A protein surface rich in carboxylates poses an awkward chemical problem. Its charged groups are well solvated, and a binder that covers them must make up for the water it displaces while also fitting the backbone and nonpolar atoms between them. The site considered here, on a YlxR domain-containing protein from Bacillota, was such a surface, formed from a short strand, a helix and neighbouring loops. The binder was a nanobody (VHH). All structures and changes in binding described below came from computation, not from measurement.

Target sequence: MKVKKIPQRSCIGCGTKKDKKDLIRIVRTPDGDIVLDRTGKKAGRGAYVCDDPSCIQKAFASKSLERAFDIPVSKECKDALLEELKKS

Starting nanobody sequence: ELQLVESGGGLVQAGGSLTVSCAASGFTLSYYFMGWSRQAPGKERELVAYINITGRAKYEDTVKGRFTISRDNAKNTLYLQMNSLKPEDTAMYYCARVNSASLRPKYWGQGTQVTVSG

In silico complex, binder last:
């Protein structure tokens, strides 16, 4: 039996499970804002997506964020997140 | 604790220019949509400009081309440069954190008064 010590999460774009450290975390904060969480420490509900342009585009073109966070998400929010994630 | 403090308001003649500032503390300004709302006497508060996390700005049509929103991330400070001011720009100006999901302002400071005399 092999044991993975790093938690795994599913990408909201493609559904693939990966080590949490290899995924981008997006957070709905307790006050209802949606932010990137580069530290993994922001309080709130997390949604995870592969650091891959295809997965990122799928996640933001679909209702995946709305389902993960159970709120409407503006086009402006999605566009800004997409643009910020392309800055690498 | 989250705090927004506006400053730089005053009396200015029509056609003049003015910059208002907003010092933010308790959060990193560049991680959020930030904006300027204004409220003229007898009117509803309206969001006139906002800047997103990548630095792109959006403006109400009535101020487009005259107002410029910007930020200084090192100072955690938001700005609104107002040019070609008109009497109808007279209002209390509020710095706001804008909820990115809804595009509604959520937190405000106390505001800074801008009065444009004709």
């Amino acid at each position: 039996m092999k044991v993975k010590k790093i938690p795994q999460r599913s990408c909201i774009g493609c559904g693939t499970k990966k080590d949490k450290k290899d995924l981008i975390r997006i957070v709905r904060t307790p006050d209802g804002d949606i932010v990137l969480d580069r530290t993994g420490k922001k309080a709130g509900r997390g949604a995870y997506v592969c650091d891959d342009p295809s997965c990122i585009q799928k996640a933001f073109a679909s209702k995946s964020l709305e389902r993960a966070f159970d709120i409407p998400v503006s086009k402006e929010c999605k566009d800004a997140l997409l643009e910020e994630l392309k800055k690498s | 604790e989250l705090q927004l403090v506006e400053s730089g308001g005053g009396l200015v003649q029509a056609g003049g220019s003015l910059t208002v500032s907003c010092a933010a503390s308790g959060f990193t300004l560049s991680y959020y949509f930030m904006g300027w709302s204004r409220q003229a006497p007898g009117k509803e508060r309206e969001l006139v400009a906002y800047i997103n996390i990548t630095g792109r700005a959006k403006y109400e049509d009535t101020v487009k081309g005259r107002f410029t929103i910007s930020r200084d991330n090192a100072k955690n400070t938001l700005y609104l440069q107002m040019n070609s001011l008109k009497p109808e720009d007279t209002a209390m100006y509020y710095c706001a954190r804008v909820n990115s999901a809804s595009l509604r302002p959520k937190y405000w400071g106390q505001g800074t008064q801008v009065t444009v005399s004709g």

Residues were numbered sequentially along each chain, not by an antibody scheme. Every edit was made in the binder, and each variant was compared with the parent, the best design at that point. Edits were discarded unless the variant became the new parent.

## Variant 1: position 99

The edit was N to R at position 99 in CDR3, where the asparagine hydrogen-bonded to the backbone of target G32. In the computational screen, it was predicted to weaken binding. The variant could not be placed reliably on the target, but arginine was plausibly too long to reproduce that close backbone contact.

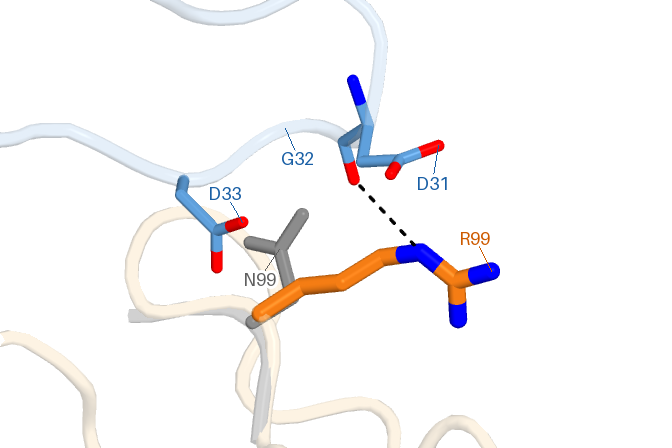
N to R at position 99, with the old side chain in gray, the new one in orange and target D31, G32 and D33 in blue. Here and below, any dashes link polar atoms that lie close in one sampled model; the discussion ignores those that don't recur across predictions.

## Variant 2: position 54

In CDR2, T to Y at position 54 replaced a threonine that hydrogen-bonded to target E83 and lay against E83 and E84. Introducing tyrosine was expected to lower binding greatly. No dependable structure emerged; the ring may have been too bulky to sit so near the target helix.

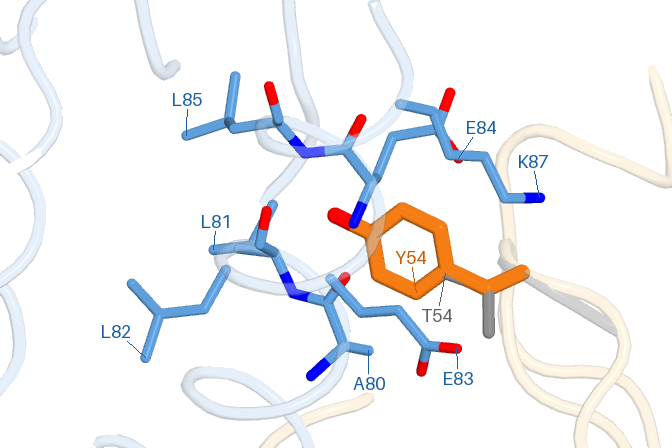
T to Y at position 54, overlaid on the parent's pose beside target A80, E83 and E84.

## Variant 3: position 99

N to S at position 99 shortened the side chain that bonded to the backbone of target G32. The modelled binder now bound the target far less readily, and its position was uncertain. Since both a longer and a shorter polar residue had fared poorly, the reach and geometry of the amide probably mattered.

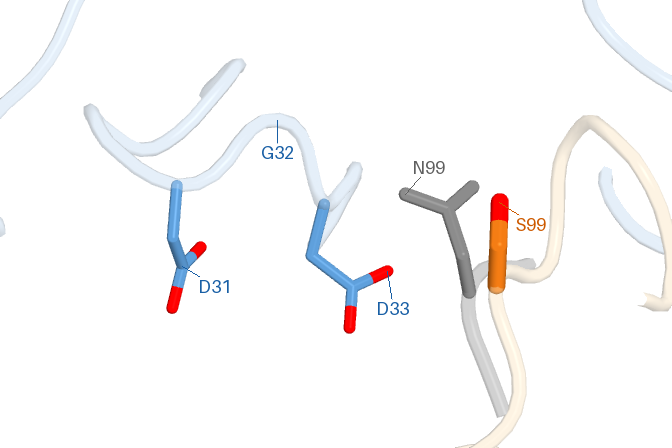
N to S at position 99, overlaid on the parent's pose beside target D31, G32 and D33.

## Variant 4: positions 50, 54, 58 and 99

This variant combined Y to H at position 50, T to V at 54, K to N at 58 and N to H at 99. In the parent, Y50 grazed target E76, K58 formed a salt bridge with it, and T54 and N99 bonded to target E83 and G32, respectively. With these edits, the computed complex seemed more loosely bound. Its geometry was unresolved, and although losing the salt bridge or the backbone bond could have contributed, no single edit could be blamed.

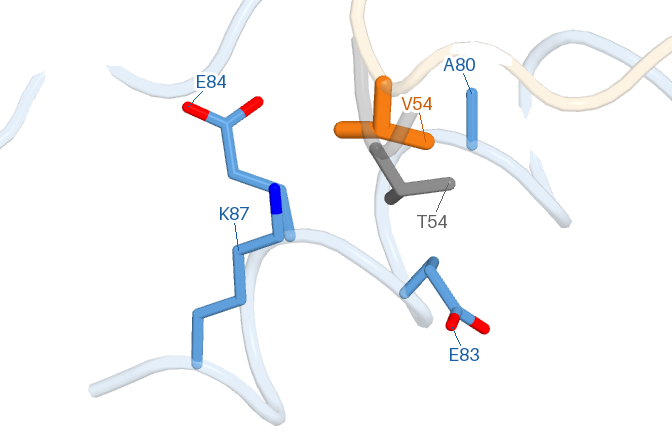
T to V at position 54, with target A80, E83, E84 and K87.

## Variant 5: position 101

A to I at position 101 enlarged a CDR3 residue that rested on target I34 and shared a backbone-to-backbone hydrogen bond with target S74. Predicted affinity worsened sharply. No reliable arrangement was found, but a branched side chain might have pushed the paired backbones apart.

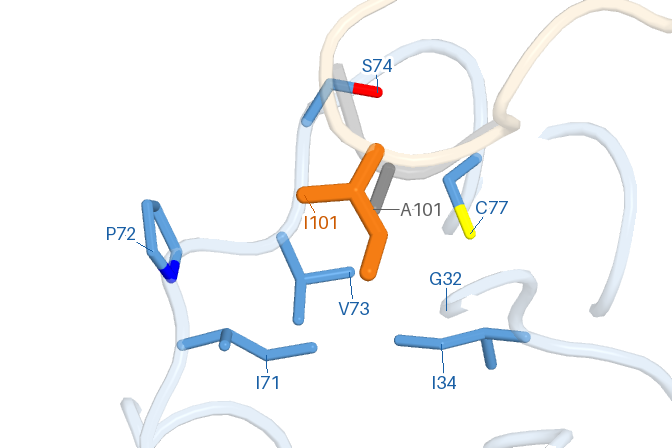
A to I at position 101, with target I34, I71, V73 and S74.

## Variant 6: position 54

T to E at position 54 placed a carboxylate where threonine had contacted target E83 and E84. When it was introduced, the predicted complex was much weaker. The new contacts could not be established, although repulsion from those glutamates was a likely cause.

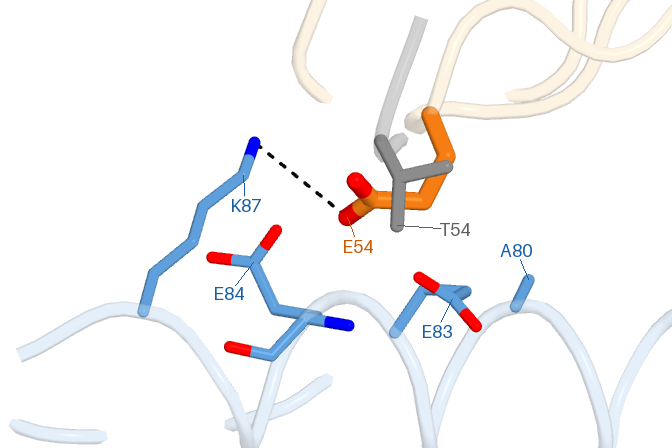
T to E at position 54, near target A80, E83, E84 and K87.

## Variant 7: positions 33, 52, 54 and 102

The edits were F to Y at position 33, N to T at 52, T to S at 54 and S to G at 102. Binder F33 had covered target E76, C77 and A80, while N52 met target A80, T54 met target E83 and E84, and S102 had no lasting contact. The screen predicted that the set would weaken binding substantially. Without a trustworthy structure, altered packing on the helix could not be separated from the loop flexibility that glycine can add.

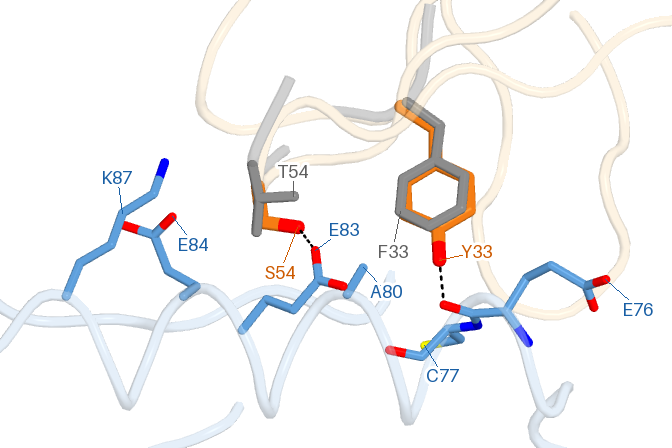
T to S at position 54 and F to Y at position 33, along target E76, C77, A80 and E83.

## Variant 8: position 101

A to R at position 101 put a long cation in place of the methyl group beside target I34 and S74. Introducing it was predicted to lower binding severely, and no clear binding mode remained. The target's acidic surface apparently could not compensate for a poor fit in this largely nonpolar recess.

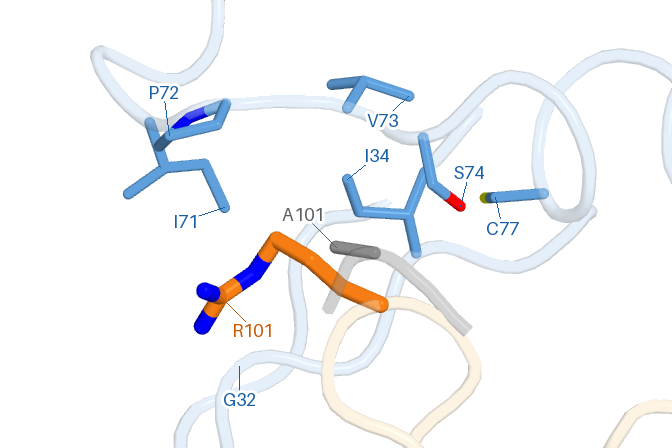
A to R at position 101, among target I34, I71, V73 and S74.

## Variant 9: position 100

The edit was S to N at position 100 in CDR3. The serine's backbone hydrogen-bonded to target D33 and S74, and the residue also bonded to the backbone of target I34 and touched C77. The binder was now predicted to bind more readily, and this variant became the parent.

N100 kept those interactions and added packing against target D33, suggesting that the larger amide filled the space better. Elsewhere, binder Y32 lost its packing against target V35, as did binder I53 and T54 against target E84.

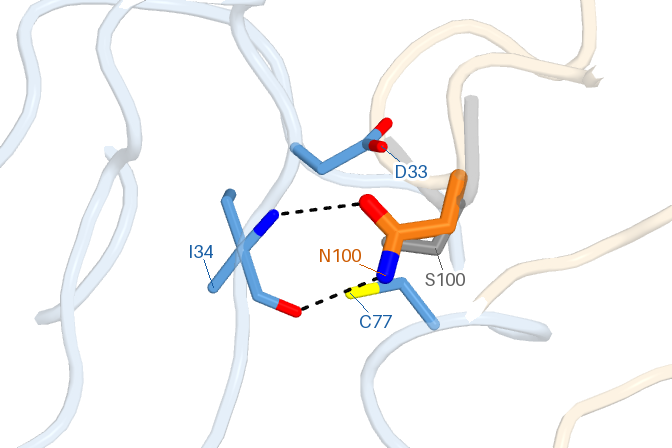
S to N at position 100, with target D33, I34 and C77.

## Variant 10: positions 50, 52, 97 and 103

Y to M at position 50 was combined with N to H at 52, R to E at 97 and L to V at 103. In the parent, Y50 brushed target E76, N52 met target A80, R97 formed salt bridges with target D31 and D33, and L103 lay on target S74 and E76. Computed affinity fell steeply, leaving no well-defined complex. Reversing a charge beside the aspartates was a plausible cause, though it was not tested alone.

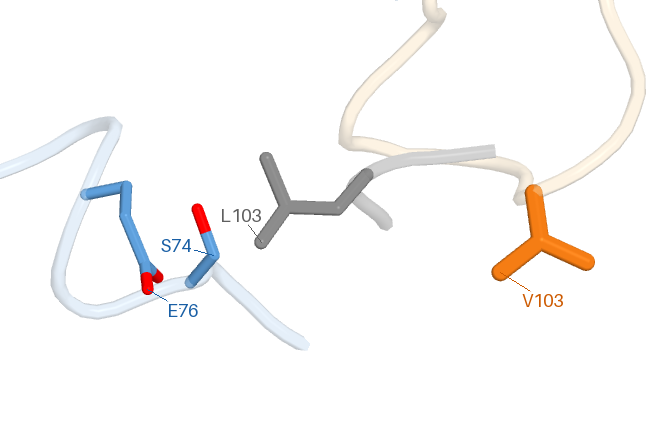
L to V at position 103, overlaid on the parent's pose beside target S74 and E76.

## Variant 11: position 107

Y to A at position 107 removed a CDR3 tyrosine that hydrogen-bonded to target D31. Once the edit was introduced, the modelled complex was weaker. Alanine made no persistent contact, and a new salt bridge between binder K106 and target D33 apparently did not make up for the tyrosine.

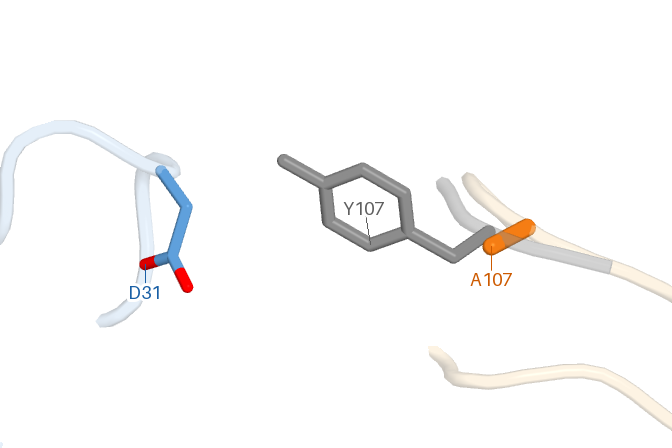
Y to A at position 107, with target D31.

## Variant 12: positions 33, 50, 97 and 101

This variant carried F to Y at position 33, Y to G at 50, R to K at 97 and A to G at 101. Binder F33 had rested on target E76 and A80, with Y50 just reaching E76; R97 had paired with target D31 and D33, and A101 had met target I34 and S74. In the screen, these edits were predicted to weaken binding greatly. No credible placement resulted. The glycines may have cost packing and rigidity, but the individual effects were unknown.

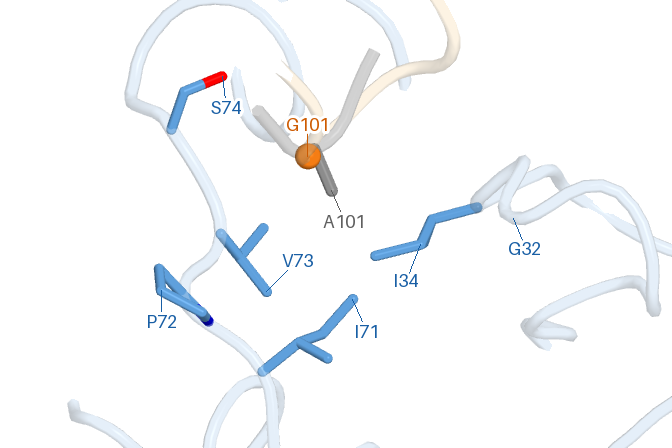
A to G at position 101, near target I34, I71, V73 and S74.

## Variant 13: position 101

A to M at position 101 brought a flexible, unbranched side chain to the contact with target I34 and S74. Introducing methionine was expected to lower binding markedly. Its contacts could not be assigned, but together with isoleucine and arginine it pointed to size as the shared difficulty.

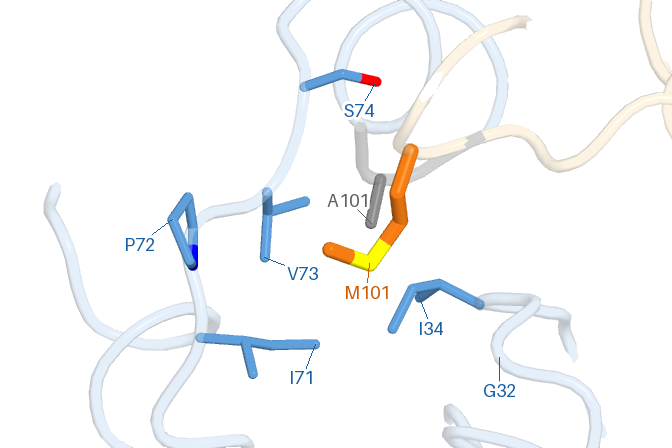
A to M at position 101, beside target I34, I71, V73 and S74.

## Variant 14: position 33

F to Y at position 33, now made alone, added a hydroxyl to the CDR1 ring lying on target E76 and A80. In the model, the binder then bound less readily. Y33 still touched target E76 and hydrogen-bonded to the backbone of E76 and C77, but it no longer rested on A80, and binder R56 lost its packing against target E83. The new bonds probably did not repay the lost packing and the cost of desolvating the hydroxyl.

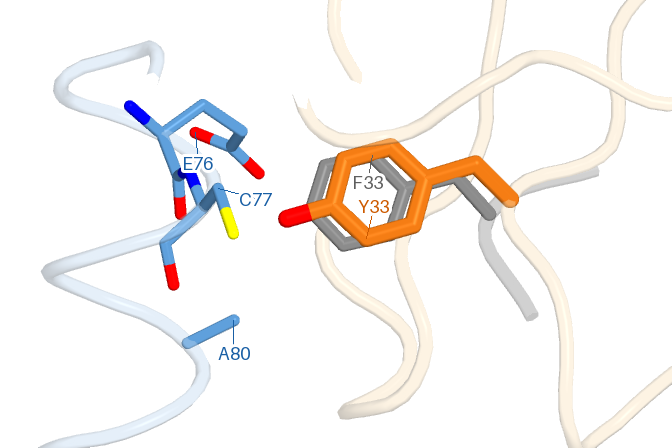
F to Y at position 33, with target E76, C77 and A80.

## Variant 15: position 50

Y to F at position 50 removed the hydroxyl from a CDR2 ring that only skimmed target E76. With this edit, the predicted complex seemed far more tightly bound, and the variant, which retained N100, became the parent. F50 settled against target E76, although binder R56 lost its packing and salt bridge with target E83. Without a hydroxyl to accommodate, the ring may have seated more closely, but the contacts only partly explained so large a gain.

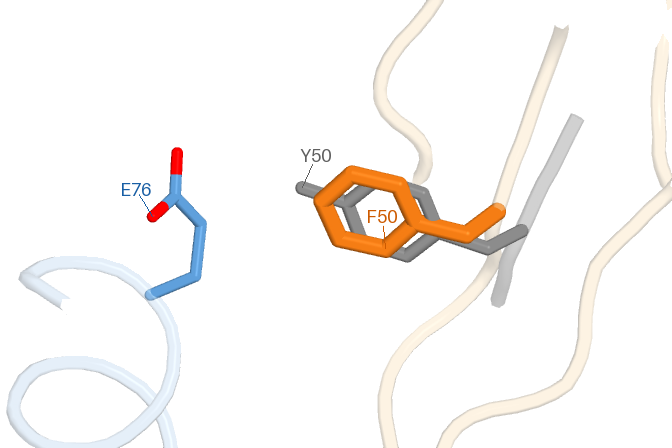
Y to F at position 50, with target E76.

## Variant 16: positions 28, 52, 53 and 54

The edits were T to P at position 28, N to T at 52, I to T at 53 and T to I at 54. Binder T28 had no stable contact, N52 lay on target A80, I53 grazed target E84, and T54 touched and hydrogen-bonded to target E83. Predicted affinity improved, and all four edits passed into the new parent.

P28 stayed clear of the target, T52 met target E76, T53 brushed target A80, and I54 covered target A80 and E83. Binder R56 regained its salt bridge with target E83, while L103 lost contact with target E76 and K106 with target D31. Better nonpolar coverage of the helix may have helped, but no edit could be credited individually.

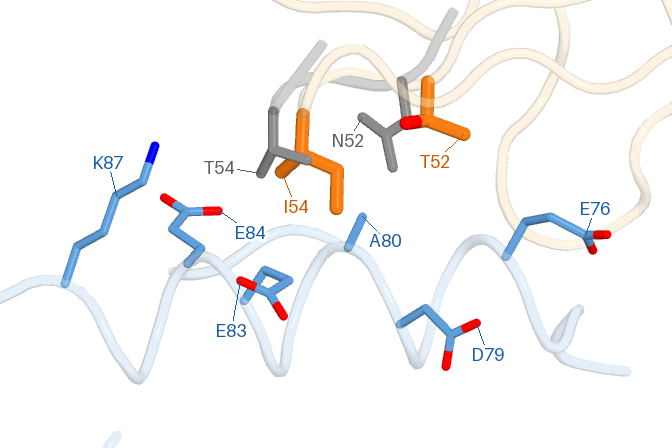
T to I at position 54 and N to T at position 52, along target E76, A80 and E83.

## Variant 17: position 101

A to I at position 101 was repeated in the new parent, where alanine still contacted target I34 and S74. When isoleucine was introduced, the computed complex was again much weaker, with no settled geometry. The intervening edits had apparently created no extra room.

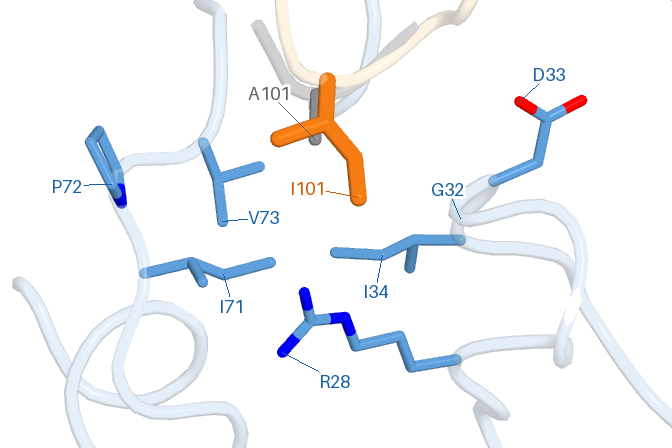
A to I at position 101, among target G32, D33, I34, I71 and V73.

## Variant 18: position 54

I to V at position 54 trimmed the side chain lying on target A80 and E83. The screen predicted essentially unchanged binding, and the parent kept I54. Valine touched the same residues, suggesting that a compact, branched hydrocarbon sufficed and that isoleucine's extra carbon added little.

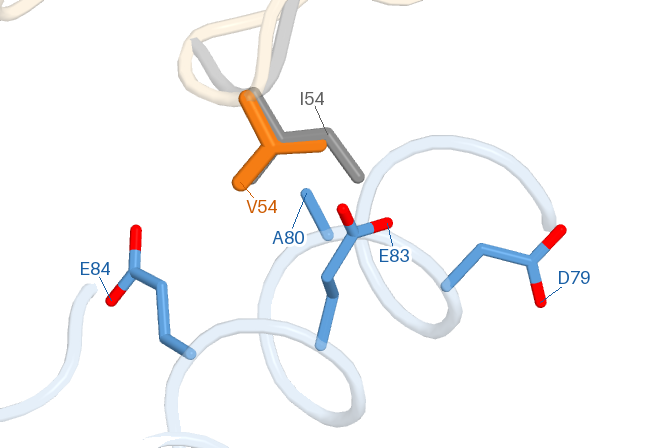
I to V at position 54, with target D79, A80, E83 and E84.

## Variant 19: positions 31, 50, 54 and 57

This variant combined Y to D at position 31, F to Y at 50, I to V at 54 and A to T at 57. Binder Y31 and A57 had no sustained contact, whereas F50 lay on target E76 and I54 on target A80 and E83. Introducing the set was predicted to lower binding.

Positions 31 and 57 remained out of contact, and V54 preserved its packing. Y50 touched and hydrogen-bonded to target E76, which binder L103 also reached again, and binder K106 and Y107 gained hydrogen bonds to target D31. These added contacts did not explain the decline. Given the earlier single edits, the restored hydroxyl at position 50 was a likelier cause than valine, although the other edits could not be excluded.

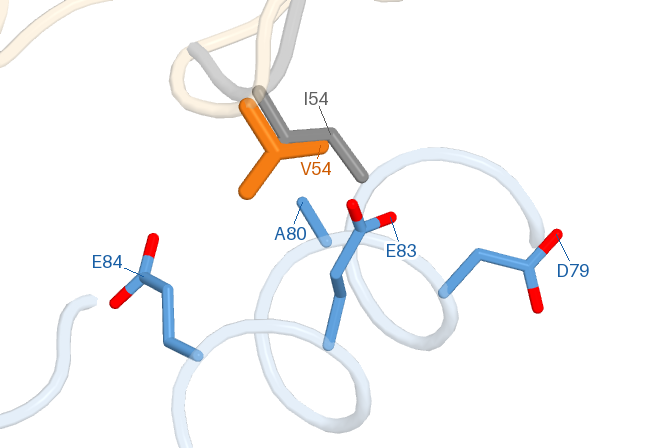
I to V at position 54 in the combined variant, beside target D79, A80, E83 and E84.

## The resulting design

The best design was variant 16, predicted to bind far better than the starting nanobody and modelled with a well-defined interface. It carried P28, F50, T52, T53, I54 and N100.

Final sequence: ELQLVESGGGLVQAGGSLTVSCAASGFPLSYYFMGWSRQAPGKERELVAFITTIGRAKYEDTVKGRFTISRDNAKNTLYLQMNSLKPEDTAMYYCARVNNASLRPKYWGQGTQVTVSG

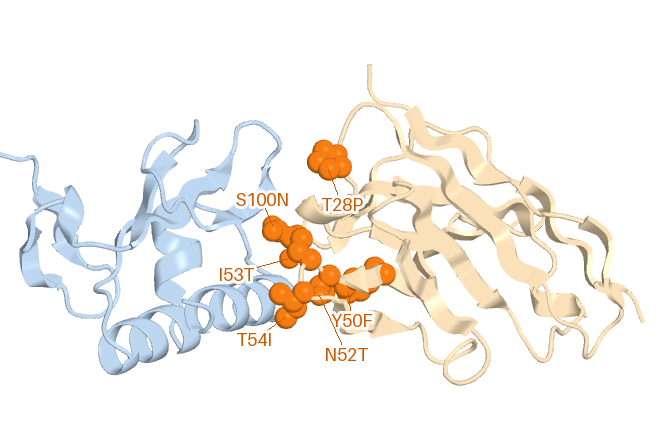
The whole final complex, with the target in pale blue, the binder in pale orange and the side chains that differ from the start as orange spheres.

The predictions favored a CDR3 fitted closely to the target's backbone. Asparagine suited position 99, where it bonded to target G32 and D33, and position 100, where it joined target D33 and I34 to S74 and C77. Position 101 called for alanine against target I34 and S74. Beside this core, binder R97 paired with target D31 and L103 rested on target S74, although neither was tested alone.

Along the target helix, the predictions favored nonpolar side chains despite the surrounding charge: phenylalanine at binder positions 33 and 50 against target E76, and isoleucine or valine at position 54 against target A80 and E83. Binder T52 and K58 also lay on target E76, and R56 paired with target E83, though one large predicted gain came despite losing that salt bridge.

The changes to avoid, on these predictions, were added bulk at position 101, arginine or serine at 99, tyrosine or glutamate at 54, ring hydroxyls at 33 and 50, and truncation of the tyrosine at 107. Close fit appeared to count for more at this site than extra hydrogen bonds or extra positive charge.